# Mutating a minibinder against a Bacillota polyphosphate polymerase domain-containing protein

Target sequence: MSKNKNIFQRKEKKYRLSLDQFEDLFKELLFYMEQDKCGMQTISSLYYDTDDFQLIQKSIEKPIYREKFRIRSYGIPTATDMIFLELKKKFEGVVYKRRVSLSLVEATTYLSSTNIPLENNQIMQEIDWFYSRHQLTPKVLIAYDRIALFGKEDLDFRIPLISKCVGELQT

Starting binder: MFRRNHFVELDTSSPDADEFDRIISRYATVIDPDGNVDLDDYAIQAALTGSEEKVVVDPNDSWDDD

The two are predicted to dock like this:
């Protein structure tokens, strides 16, 4: 039996909207759904890749198996704030996310030094092997605002809305 | 870089999926009918476009202004 509580196995449809379409849809969805108590949350993801971007170039080809590595934070973290190191795997269309949580300073120390693991668990070992197998440095910062709606009559039904997504190359 | 694009994700295994797919589809374009497009791939690729040296400029400003 797997202990991988950080694995997510979902199939999702994804839709693109203009600002006007987003505002109109949001108004209609509020007849059926409520916004999460936390409201809107800024999500920041720093993607690591090789100098010639091998991970993203392979991922775009839509292979049977692909992996990406990122630091994900919610809001703007300080050095002591907890963040996630995430290894995102996709196999035959199904996404498997492997993540560990640690402070920002611990994460940056780990990634910038001799790569001595901070914890001895299966997910951290997978991250360590992936990171050490590739010549990874931070390459792209992606940030967006996320609004989570949940169903008024089905609290387990949720629709994430993604707003103002921007990317910045890290040099 | 996404130029103020907005996205919605719908879990197709939900019992409410067909109803909400119909609602969302009145406003929006499906970009991932088979569930195989990753929004992070799309965002990363947008951040990389317009640079011949793999240095990303704003995709909407990638005309030859260099």

The 66-residue binder runs its first strand between two target strands, around Y15 and I162. Its first helix lies against the target helix bearing L25 and Y32, its second strand follows target K14 to R16, and its second helix reaches a basic patch around target K68.

All structures and binding outcomes here come from computation, not measurement. Each round mutates the best design so far, called the reference.

## Round 1: L10Q+D32Q

Binder L10, in the first strand, rests on target Y15, F157 and I159, while D32, in the second, forms a salt bridge with target K14. Predicted affinity is lower. Neither glutamine holds a steady contact, and the binder shifts. Losing leucine's hydrophobic packing is a plausible cause, though the mutations are not separated.

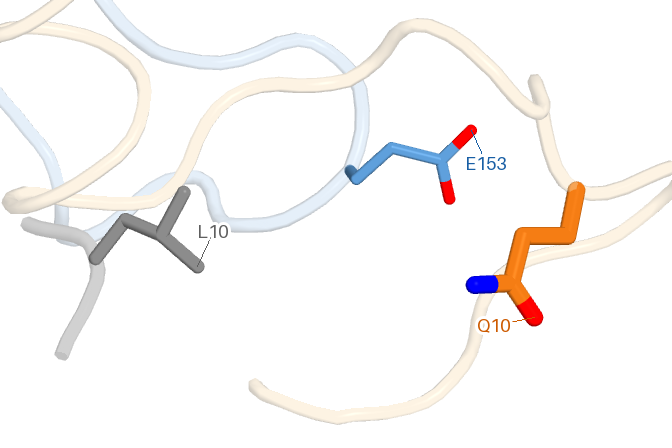
L10Q near target E153, with the old binder overlaid on the new pose, the old side chain gray, the new one orange and the target blue. These views use one predicted model apiece and draw its polar contacts as dashes; the text follows the consensus of the predictions, so the two can differ.

## Round 2: F20Q

From the binder's first helix, F20 contacts target L29, Y32, M33, F157 and I159. Glutamine leaves predicted affinity about the same, and the reference stands. It still touches target F157 and hydrogen-bonds to the R158 backbone, so the large ring appears dispensable.

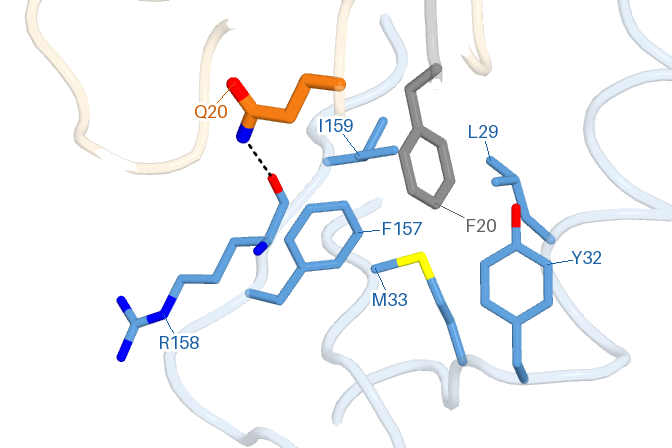
F20Q with target L29, Y32, M33 and F157 to I159.

## Round 3: D11E+F20L+V37F

Binder D11 grazes target R10 to E12, F20 occupies its hydrophobic patch, and the backbone of loop residue V37 hydrogen-bonds to target K14. The combination is computed to be neutral and is not kept. E11 meets target R10, L20 retains target F157 and I159, and F37 leans on target K14. Position 20 again seems tolerant.

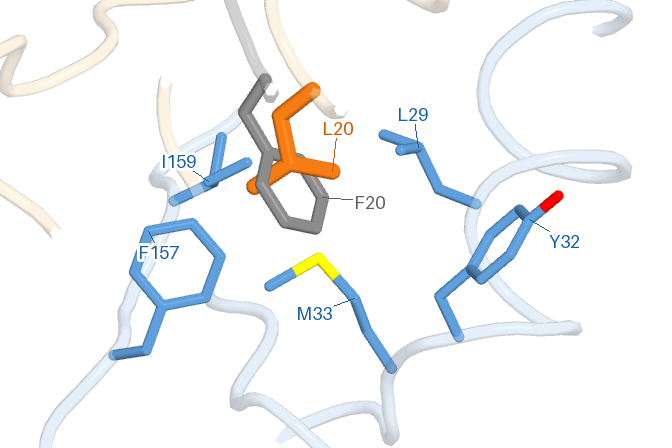
F20L with target L29, Y32, M33, F157 and I159.

## Round 4: H6F

Binder H6, in the first strand, sits among target L17, L19 and F22 and hydrogen-bonds to target S163. The mutation is predicted to strengthen binding and enters the reference. F6 loses that hydrogen bond but keeps its backbone pairing with target L17 and adds contact with target S18. A nonpolar ring probably suits these largely hydrophobic neighbors better.

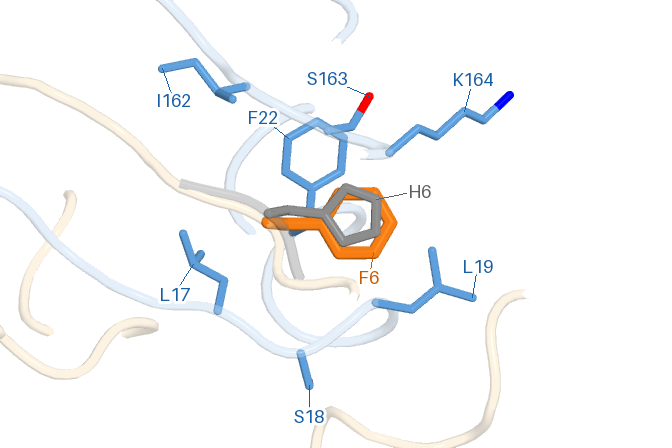
H6F with target L17, S18, L19, F22 and S163.

## Round 5: N5F+P33E+A47Y

Binder N5 touches target R16, loop residue P33 has no stable partner, and A47, in the second helix, touches target G167. Predicted affinity is higher, and all three mutations carry forward. F5 pairs its backbone with target K164 and C165, E33 forms a salt bridge with target K13, and binder Y47 covers target G167 to L169, hydrogen-bonding to the L169 backbone. Any of these could contribute.

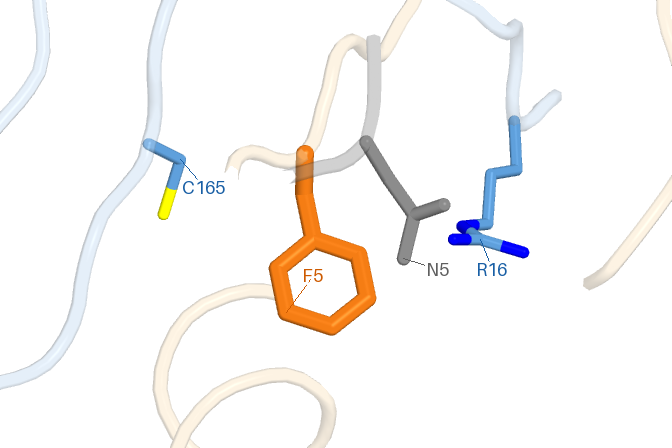
N5F with target R16 and C165.

## Round 6: D32S

Binder D32 holds target K14 through both backbone pairing and a salt bridge. Predicted binding hardly changes, so aspartate stays. Serine preserves the pairing and packing, suggesting that the charge is not essential.

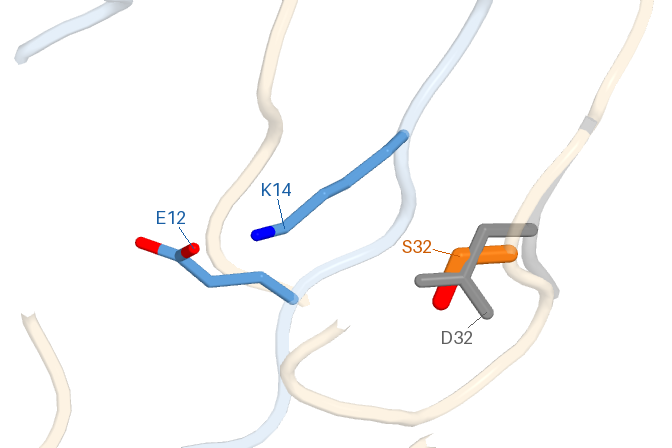
D32S with target E12 and K14.

## Round 7: I23V+A28Q+G35N

Binder I23, in the first helix, contacts target E28 and Y32. In the loops, A28 nestles against target Y15 and L17, and G35 pairs with the backbone of target E12. This set is computed to be strongly unfavorable.

V23 loses target Y32. Q28 hydrogen-bonds to target R16 and Q21, and N35 to target K14, but binder T29 and N35 lack the earlier backbone pairing. Larger residues at two tight positions may distort the strand between them, although no single cause is isolated.

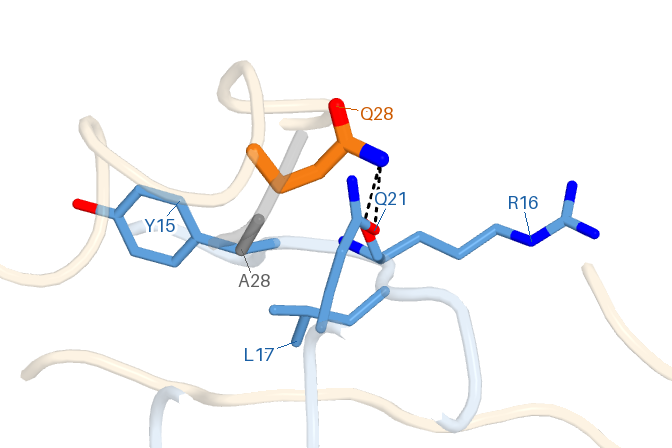
A28Q with target Y15, R16, L17 and Q21.

## Round 8: F20A+D38A+Y47W

Binder F20 fills the patch around target F157, loop residue D38 only brushes target K68, and binder Y47 lies along target G167 to L169. With predicted affinity essentially level, the reference is unchanged. A20 keeps only target F157, A38 skims target K14, and W47 contacts target I142 and C165 to G167. These positions seem permissive, though gains and losses could cancel.

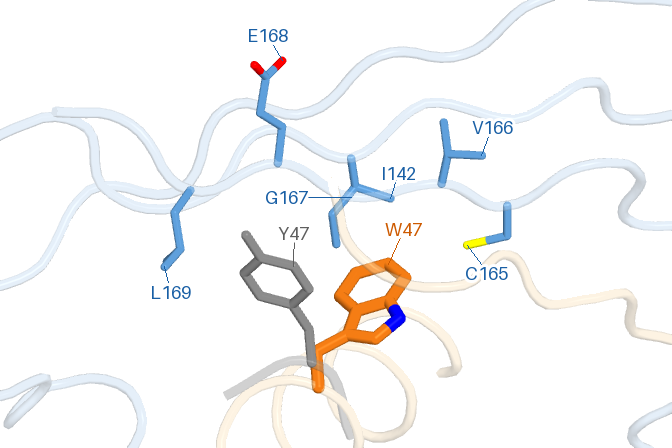
Binder Y47W with target I142 and C165 to L169.

## Round 9: R4D+Y27H+D32E

Binder R4 touches target V166, Y27 lies across D24, L25 and E28 of the target helix, and D32 pairs with target K14. Predicted affinity is much lower. D4 makes little contact, H27 keeps its hydrogen bonds but stops packing against target E28, and E32 loses the salt bridge. Since D32S loses that bridge harmlessly, the cost more likely lies at position 4 or 27, or in glutamate's extra length.

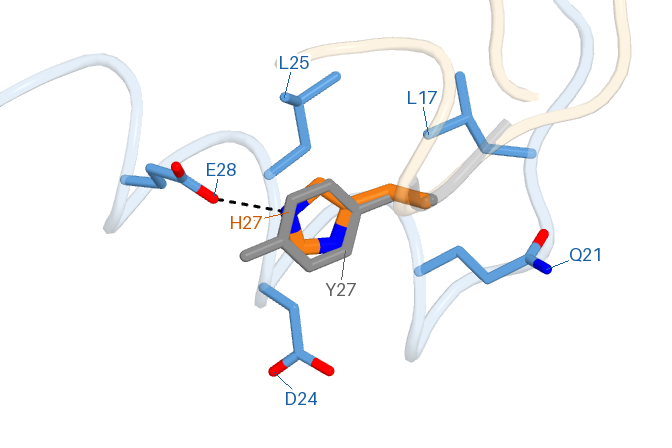
Y27H with target Q21, D24, L25 and E28.

## Round 10: F5D+F6H

Binder F5 rests on target R16 and pairs with target K164 and C165, while F6 sits by target L19 and F22. Replacing both is predicted to weaken binding greatly. D5 loses the backbone bond to target K164, and H6 loses contact with target S18 and K164. Undoing H6F probably explains part of the drop; the share of F5D is unknown.

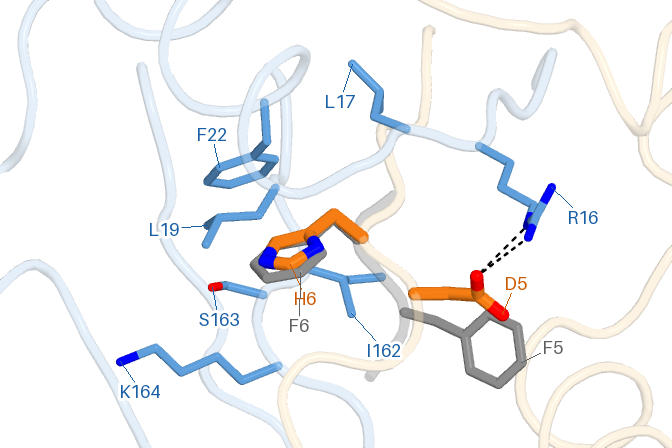
F5D+F6H with target R16, L17, L19, F22 and K164.

## Round 11: Y42E+Q45V

In the binder's second helix, Y42 leans on target R16 and Q45 just reaches target I60. The pair is computed to make little difference and is dropped. E42 forms a salt bridge with target R16, and V45 contacts target I56 and I60. Contacts lost by binder R4 and F5 may offset these gains.

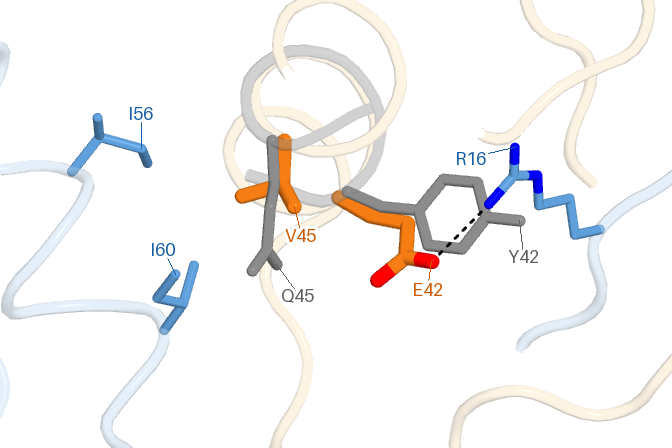
Y42E+Q45V with target R16, I56 and I60.

## Round 12: E19Q

Binder E19, in the first helix, makes marginal contact with target Y32. Predicted affinity is similar, and E19 remains. Glutamine is equally peripheral, which probably explains why the charge matters little.

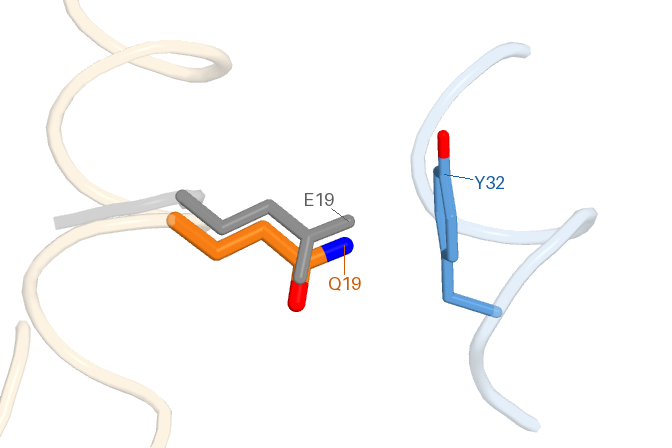
E19Q with target Y32.

## Round 13: E9L

Binder E9 pairs with the backbone of target P160 and lies near the like charge of target E12. The computed effect is negligible, leaving the reference in place. Leucine keeps the pairing and rests against target E12, K14 and P160, so the repulsion seems to cost little.

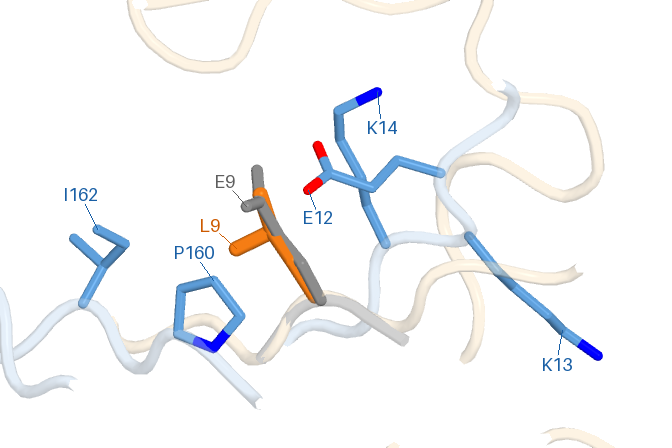
E9L with target E12, K14 and P160.

## Round 14: F7L+D16L

Binder F7, in the first strand, contacts target R16, I162 and C165; loop residue D16 touches target F157 near the acidic target D154. Together the mutations are computed to be unfavorable. L7 loses target C165, neighboring F5 loses its bond to target K164, and L16 still touches target F157. The F7 ring may support the strand, but D16L could also contribute.

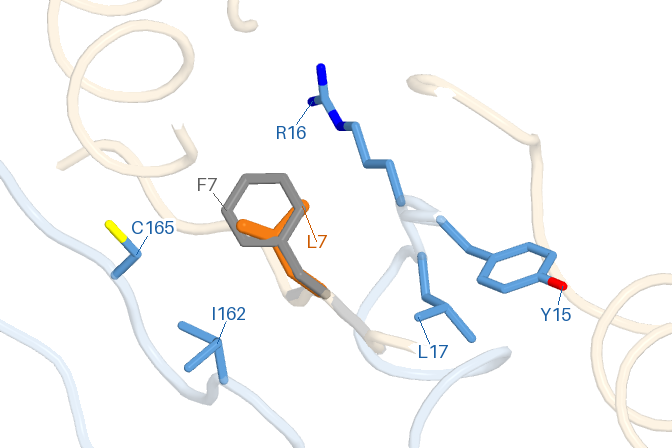
F7L with target R16, I162 and C165.

## Round 15: T12S+D41E

Binder T12, just past the first strand, hydrogen-bonds to the backbone of target K11 and touches target K13. D41, in the second helix, forms a salt bridge with target K68. The pair is predicted to strengthen binding and joins the reference.

S12 keeps the hydrogen bonds and now packs against target K11, E41 keeps the bridge, and binder F2 settles onto target C165 to G167. The contacts at the mutated positions do not clearly explain the gain.

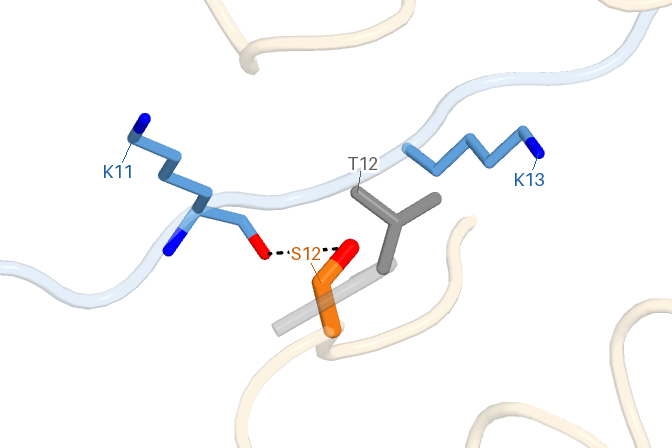
T12S with target K11 and K13.

## Round 16: G35A

Binder G35 makes a backbone hydrogen bond from its loop to target E12. With alanine, predicted affinity is far lower. A35 keeps the bond and even adds packing against target E12, so its contacts do not account for the loss. The loop may need a backbone shape that glycine adopts most easily, which would also fit G35N in round 7.

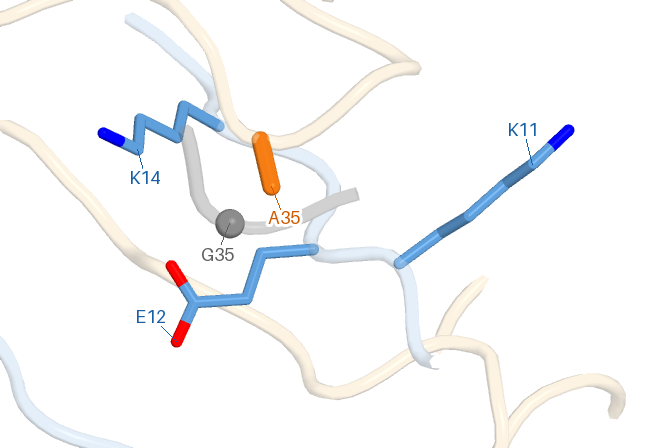
G35A with target K11, E12 and K14.

## The final design: N5F+H6F+T12S+P33E+D41E+A47Y

The best design is the round 15 reference, with a confidently modelled interface and much higher predicted affinity than the start.

Final binder: MFRRFFFVELDSSSPDADEFDRIISRYATVIDEDGNVDLDEYAIQAYLTGSEEKVVVDPNDSWDDD

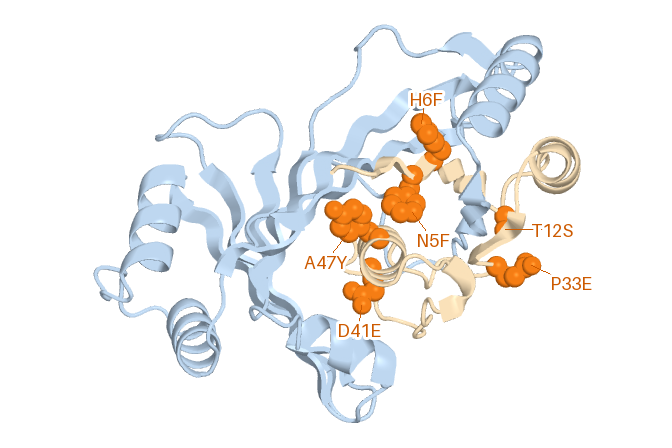
The final complex, with the target pale blue, the binder pale orange and the mutated side chains as orange spheres.

## What this target wants from a binder

The predictions favor a binder strand paired with the target on both edges and bearing nonpolar side chains. Phenylalanine at binder position 6 has the clearest support, while F5, F7 and L10 are supported only by combined mutations. The same caution applies to serine at 12, glutamate at 33 and 41 facing target lysines, and an aromatic residue at 47.

They also favor keeping binder G35 and, less certainly, R4, I23, Y27 and a small residue at 28. Positions 9, 19 and 20 tolerate the replacements tried, and 32 accepts serine. The changes to avoid, by these predictions, are polar replacements for the first strand's hydrophobic residues and added bulk at 35.